# Stepwise mutation of a minibinder against Nocardia RNA polymerase subunit beta

The target was the DNA-directed RNA polymerase subunit beta from Nocardia, possibly represented by a single domain. Its site combined several arginines with exposed hydrophobic side chains.

Target sequence: MTSVAAEAQHPSSAAGPSALHTHCEFYRAHGIDARVQVDLGRLIVVANSRLAGLTMPAELATKVRNHLRARQIDLGPVISHPRSKRWTLLVTGNAPNDQVTCARLFRHQVALARSGTQIALPAPTEWHENLRYWVEPPTAPLPSGAVVAQAILDCVAPARQQ

Starting minibinder, 84 residues: MSSDFIQELKEALKNGKSPEDIASFLRAFAKEHDDDDVFELADELANADEASGPDLAEYIKSMMKSWEYDDDDFESLIRRIRRR

Computed backbone of the complex, before any changes:
Amino acid sequence: MTSVAAEAQHPSSAAGPSALHTHCEFYRAHGIDARVQVDLGRLIVVANSRLAGLTMPAELATKVRNHLRARQIDLGPVISHPRSKRWTLLVTGNAPNDQVTCARLFRHQVALARSGTQIALPAPTEWHENLRYWVEPPTAPLPSGAVVAQAILDCVAPARQQ
Amino acid sequence: MSSDFIQELKEALKNGKSPEDIASFLRAFAKEHDDDDVFELADELANADEASGPDLAEYIKSMMKSWEYDDDDFESLIRRIRRR
Repeated sequence: MTSVAAEAQHPSSAAGPSALHTHCEFYRAHGIDARVQVDLGRLIVVANSRLAGLTMPAELATKVRNHLRARQIDLGPVISHPRSKRWTLLVTGNAPNDQVTCARLFRHQVALARSGTQIALPAPTEWHENLRYWVEPPTAPLPSGAVVAQAILDCVAPARQQ
Repeated sequence: MSSDFIQELKEALKNGKSPEDIASFLRAFAKEHDDDDVFELADELANADEASGPDLAEYIKSMMKSWEYDDDDFESLIRRIRRR
């Protein structure tokens, strides 16, 4: 039987500057070039030629994960945004970013975080409900953005995915 | 109607507001409501070169509506955008 959370709350568990910097170093050690946004108390990574993000409804992301797993390809790091029920899939920065492809993705509520776009990362001391958390760990290797983008387009195509 | 917010936002974008300007108003709104999801929406929009104004306005409304913001909140945001 758990005794209660009668202990003094740990409001100091709010992300302080040193806790954010420490976790920033953890992300960087695993290839995610995280930055601290001190003004907002957040951790971000800025998309670039090595890393991008594909944000979509969680149901679609699950289909994409299953589609890729059937082809022996695992997703890399995956962030959940529980309030919007969306996942951000971190990928290498080679996803097609031409206007036609981005428009196709956007019609299915898929947003590509292209070079210069900030991607919010889970912070290790956040405990507020509905905050970001990892569905797939940040230590997973990044899959090809081109492969994942194509998998998304295949999953949203009419039946006969073959 | 829901088209009032979308139309006002489209007009703002035509009349000199950039997606980054809209993102700035969304960040202020997010801080006022202590809502990290609106912050994330603002970050998403700040570099939205390829989203057209019409699609951007509809996207913003759809996401905020999914977080249960209502017409009063939308009207408040539009007033802030107009006021500068």

All structures and outcomes described here were computed predictions, not experimental measurements. Each step was made from, and compared with, the best design so far, termed the current lead.

## Step 1: Asp49Gly + Tyr59Lys + Met63Ile

The binder's loop residue Asp49 grazed target Arg114. In helix 4, Tyr59 hydrogen-bonded to target Arg86 and lay against Phe106, while Met63 rested on Arg86. With these mutations, the binder was predicted to bind less avidly, and they were dropped. No reliable pose emerged. Lost packing may have contributed, but no mutation was tested alone.

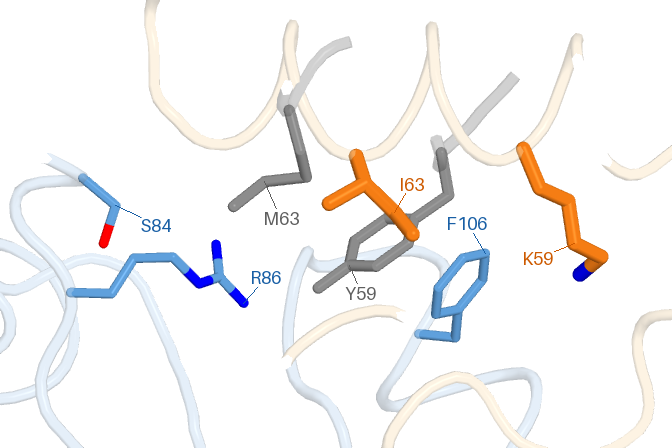
Tyr59Lys + Met63Ile near target Ser84, Arg86 and Phe106, with old side chains gray, new ones orange and target residues blue. Dashes in these pictures mark polar contacts in a single prediction; the text goes by what most predictions agree on, which may be fewer bonds.

## Step 2: Glu50Gly + Ser52Pro + Gly53Ser

Binder loop residue Glu50 touched target Gln99, whereas nearby Ser52 and Gly53, the first residue of helix 4, had no stable partner. The mutant was expected to bind less avidly than the current lead and was discarded. It could not be placed confidently, perhaps because glycine and proline exchanges altered the backbone entering the helix.

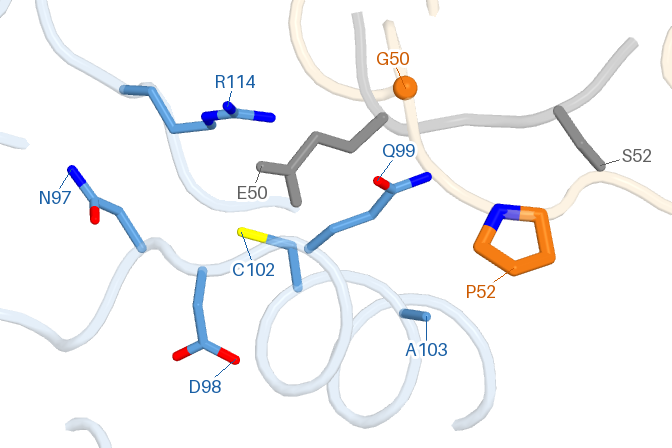
Glu50Gly + Ser52Pro near target Gln99, Cys102, Ala103 and Arg114.

## Step 3: Asp37Tyr

Asp37, in binder helix 3, lay against target Arg83 and formed a salt bridge with it. The predicted consequence for complex formation was a loss, so aspartate stayed. The mutant's pose was uncertain, and a bulky neutral ring probably suited this basic patch less than an acid did.

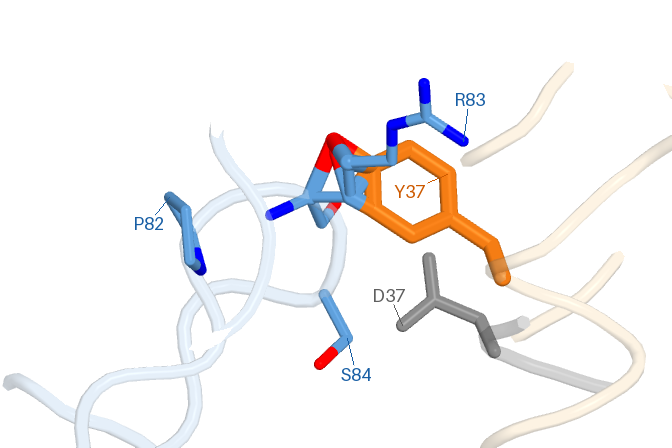
Asp37Tyr near target Pro82, Arg83 and Ser84.

## Step 4: Glu40Tyr + Asn47Tyr + Asp55Gln

In binder helix 3, Glu40 paired with target Arg132 and Asn47 hydrogen-bonded to the target's Gly116 backbone. Asp55, in helix 4, brushed target Phe106. The prediction flagged a possible affinity loss, and the set was rejected. No dependable pose was found. Removing two acids or adding two large rings could each have been responsible.

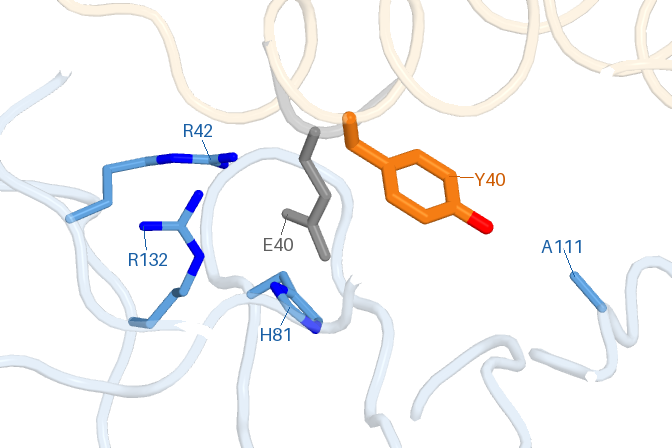
Glu40Tyr, overlaid on the earlier design's pose, near target Arg42, His81, Ala111 and Arg132.

## Step 5: Asp35Ser

Asp35, in the binder loop before helix 3, formed a salt bridge with target Arg83. Asp35Ser made predicted binding weaker, leaving the starting design as the current lead. The mutant lacked a trustworthy pose, suggesting that this charge pair helped position the binder.

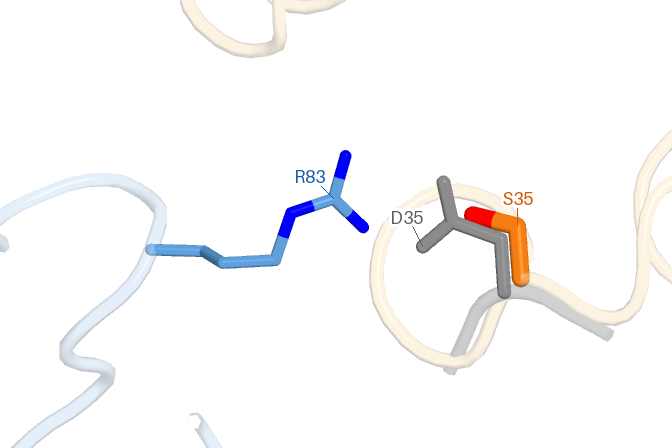
Asp35Ser, overlaid on the earlier design's pose, beside target Arg83.

## Step 6: Glu40Asp + Asp43Glu + Trp67Leu

Glu40 and Asp43, in binder helix 3, formed salt bridges with target Arg132 and Arg42, respectively. Trp67, in helix 4, covered target Arg83 and Ser84. The computed change in binding was an increase, and all three mutations were carried forward.

Asp40 now bridged both arginines, and Glu43 lay against target Gln118. Leu67 preserved the packing and added a hydrogen bond from its backbone to target Arg83. The shorter acid may have fitted better between the arginines, although its contribution was not isolated.

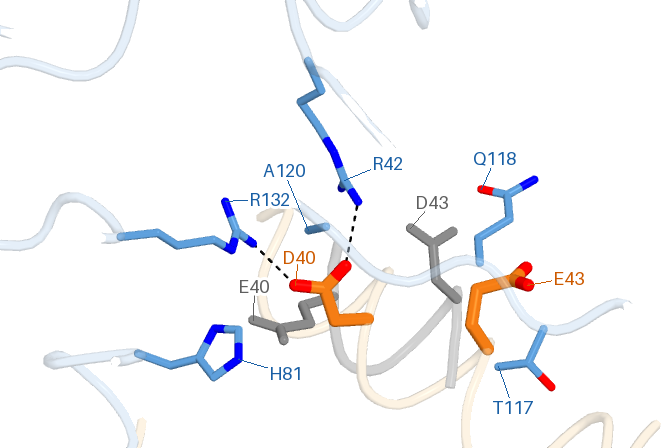
Glu40Asp + Asp43Glu near target Arg42, Gln118 and Arg132.

## Step 7: Asp34Lys

Binder loop residue Asp34 had no persistent target contact. With Asp34Lys, the binder was predicted to bind much as before, and the current lead stood. Lysine also found no partner, which probably explained why the charge reversal mattered little.

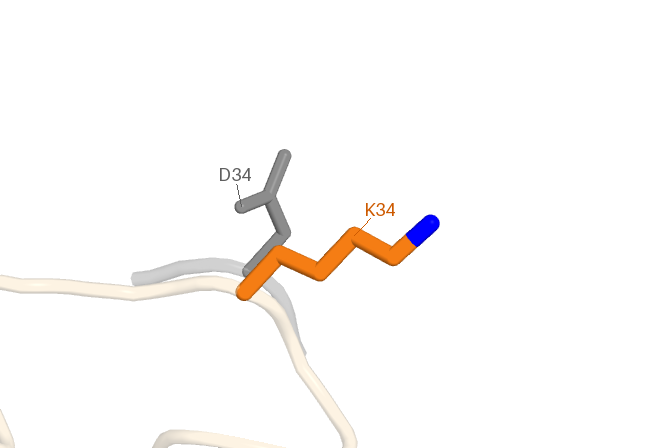
Asp34Lys, with no target residue close enough to be drawn.

## Step 8: Ser66Asn

Ser66, in binder helix 4, rested against target Ser84. The mutant was expected to bind more avidly than the current lead and replaced it. Asn66 kept that contact and hydrogen-bonded to the Ser84 backbone, while binder Leu67 lost its backbone bond to target Arg83. The longer amide plausibly reached a partner that serine could not.

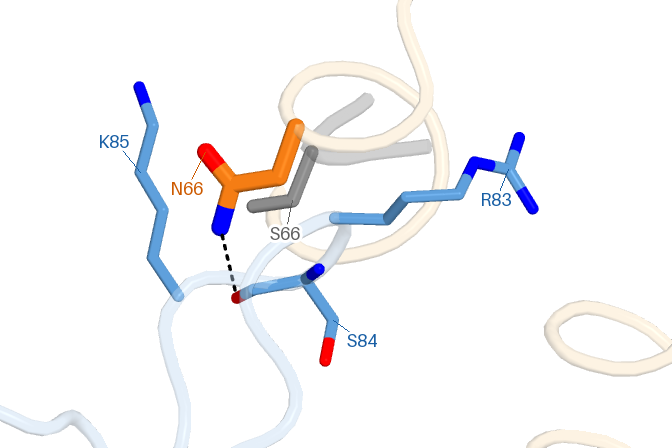
Ser66Asn near target Arg83, Ser84 and Lys85.

## Step 9: Asn47Val

Asn47, in binder helix 3, now hydrogen-bonded to target Thr117 and, through its own backbone, to Arg114. The modelled effect on complex formation was a loss, and asparagine was retained. Valine kept only the backbone bond, although binder Leu67 regained its bond to target Arg83. The position appeared to need a polar side chain, and valine's low helix propensity may also have counted.

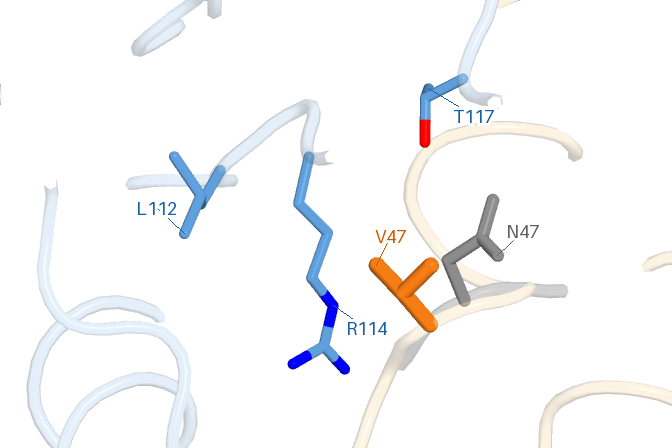
Asn47Val near target Leu112, Arg114 and Thr117.

## Step 10: Asp49Tyr

By this stage, binder loop residue Asp49 formed a salt bridge with target Arg114. The prediction pointed to a possible affinity loss, so the mutation was dropped.

Tyr49 hydrogen-bonded to target Arg114 and the Asn97 backbone and lay against Gln99, Cys102 and Arg114. The bond from binder Leu67 to target Arg83 also returned. These added contacts apparently did not compensate for the lost charge pair.

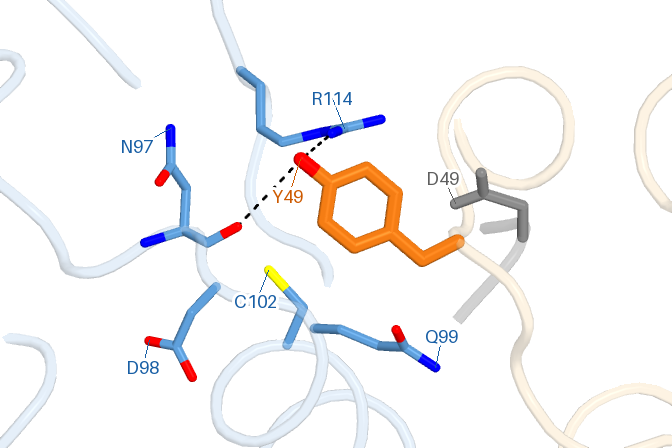
Asp49Tyr near target Asn97, Gln99, Cys102 and Arg114.

## Step 11: Glu44His

Glu44, in binder helix 3, formed a salt bridge with target Arg86 and touched Ala111. Glu44His made predicted binding stronger and was adopted.

His44 sat against target Thr55 and Ala111, and binder Glu43 gained a hydrogen bond to the target's Gln118 backbone. The ring's fit against these small residues may have outweighed losing both the salt bridge and the bond from binder Tyr59 to target Arg86.

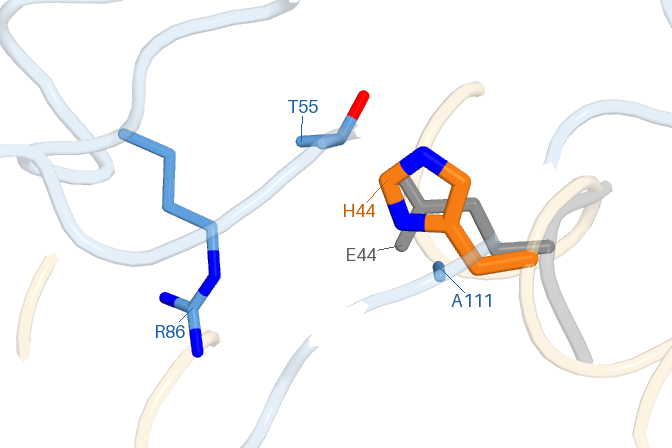
Glu44His near target Thr55, Arg86 and Ala111.

## Step 12: Ser62Asn

Ser62, in binder helix 4, only skimmed target Arg86 and Gln109. The computed change in binding was negligible, and serine stayed. Asn62 hydrogen-bonded to target Arg86 and rested on Gln109, so the contacts did not explain the lack of benefit.

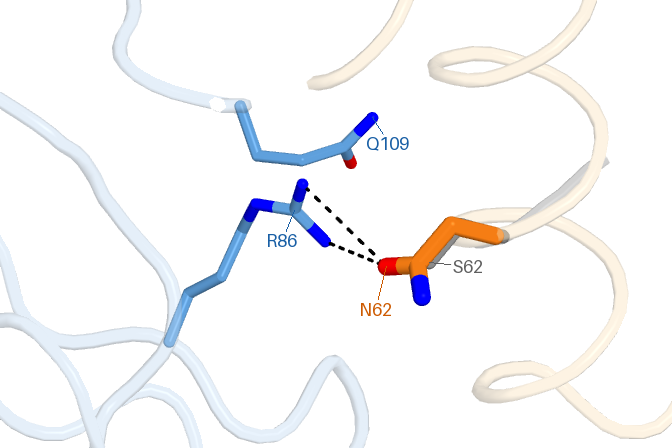
Ser62Asn near target Arg86 and Gln109.

## Step 13: Asp36Ser + Glu43Gln + Glu50Gly

In binder helix 3, Asp36 formed salt bridges with target Arg42 and Arg132, and Glu43 bonded to the target's Gln118 backbone. Loop residue Glu50 paired with target Arg114 and touched Gln99, Cys102 and Ala103. With these mutations, the binder was predicted to bind more avidly, and it became the current lead.

Ser36 hydrogen-bonded to target Arg42 and Arg132, Gln43 lay against target Gln118, and Gly50 made only glancing contact. Binder Lys31 gained a salt bridge with target Asp39, and binder Asn47 exchanged its backbone bond to target Arg114 for a side-chain one. Thinning the crowded acids may have eased repulsion within the binder, but no single mutation could be credited. Glu50Gly had also belonged to the unfavorable set in step 2.

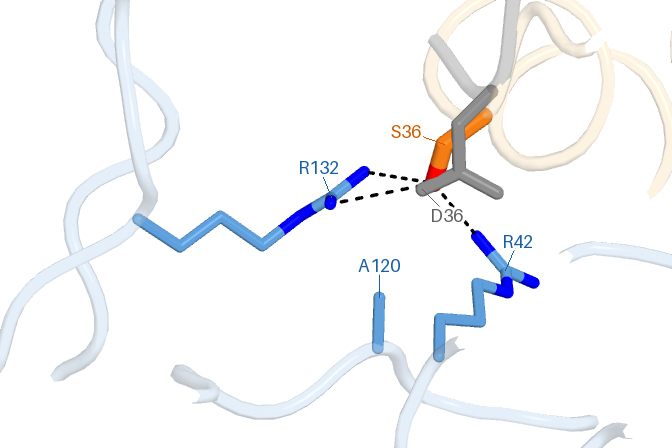
Asp36Ser near target Arg42, Ala120 and Arg132.

## Step 14: Phe39Met

Phe39, in binder helix 3, lay against target Leu40 and Gln118. The mutant was expected to bind about as well as the current lead and was not kept. Met39 touched target Leu40 and Arg42, while binder Gln43 gained a bond to the target's Gln118 backbone. Either hydrophobic side chain seemed sufficient to cover Leu40.

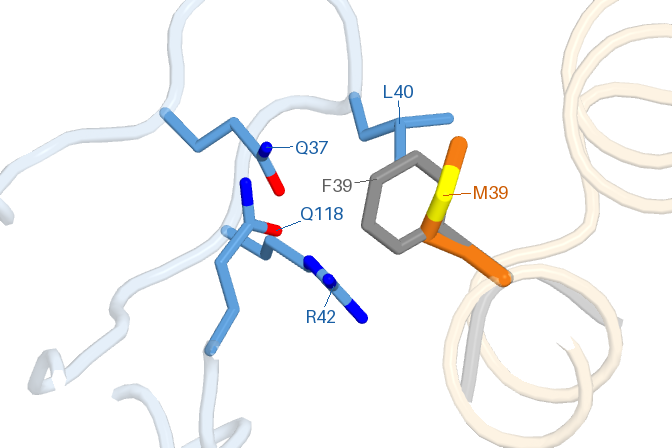
Phe39Met near target Leu40, Arg42 and Gln118.

## Step 15: Asp55Arg

Asp55, in binder helix 4, now formed a salt bridge with target Arg107. The predicted consequence for complex formation was a loss, and aspartate remained. Arg55 still touched target Arg107, so repulsion probably replaced attraction. Binder Lys31, Phe39 and Asn66 also lost packing contacts.

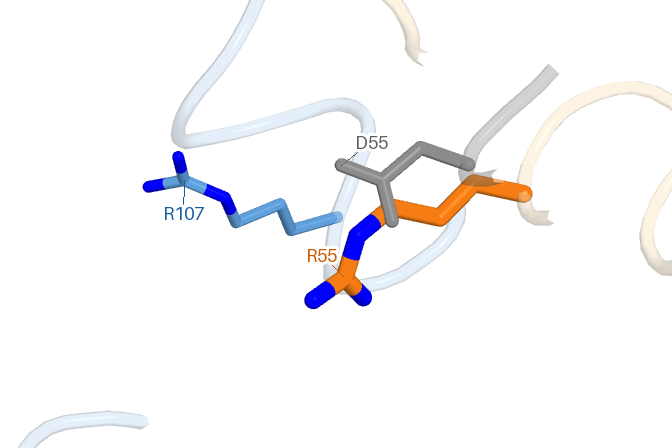
Asp55Arg beside target Arg107.

## Step 16: Asp37Glu

Asp37, in binder helix 3, now paired with both target Arg83 and Arg132. The prediction suggested little effect on affinity, and the current lead stood. Glu37 lost both salt bridges but hydrogen-bonded to target Ser84, while contacts shifted at binder Lys31, Ser36 and Gln43. Taken with Asp37Tyr, this hinted that modest size or negative charge mattered more than a particular pairing.

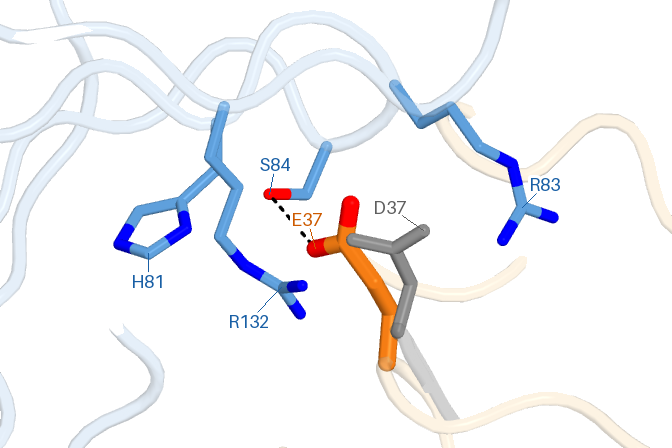
Asp37Glu near target His81, Arg83, Ser84 and Arg132.

## The final design

The best design came from step 13 and differed from the start by Asp36Ser + Glu40Asp + Asp43Gln + Glu44His + Glu50Gly + Ser66Asn + Trp67Leu. It was predicted to be far better than the starting design, with a confidently modelled interface.

Final sequence: MSSDFIQELKEALKNGKSPEDIASFLRAFAKEHDDSDVFDLAQHLANADGASGPDLAEYIKSMMKNLEYDDDDFESLIRRIRRR

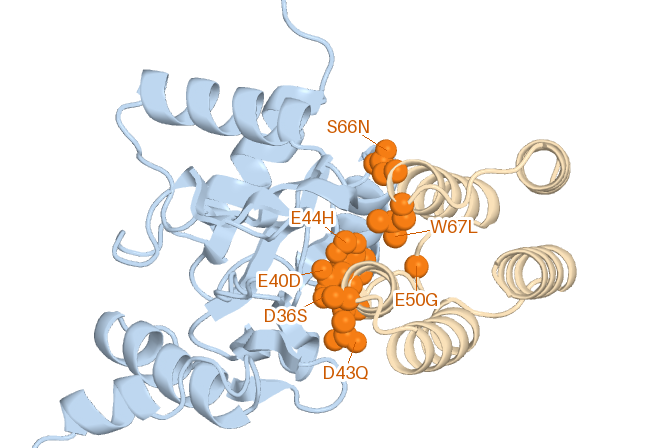
The final complex, with the target pale blue, the binder pale orange and side chains that differ from the start as orange spheres.

## What the predictions favored

The predictions favored an interface carried mainly by binder helices 3 and 4, with acids facing target arginines: Asp35 and Asp37 at Arg83, Asp40 at Arg42 and Arg132, and Asp55 at Arg107. Not every acid was needed, since histidine was preferred at binder position 44, and neutral residues at 36, 43 and 50 were favored as a group.

In the final model, binder Leu45, Ala48, Ala51, Leu56 and Tyr59 surrounded target Phe106, while binder Met63 and Leu67 lay against target Ser84. Phenylalanine or methionine suited binder position 39, and hydrogen-bonding asparagines suited 47 and 66.

The predictions disfavored tyrosine at binder positions 37 and 49, serine at 35, valine at 47 and arginine at 55, as well as the combined changes that removed Tyr59 and Met63 or reworked the entry to helix 4. Additional contacts alone did not ensure better predicted binding.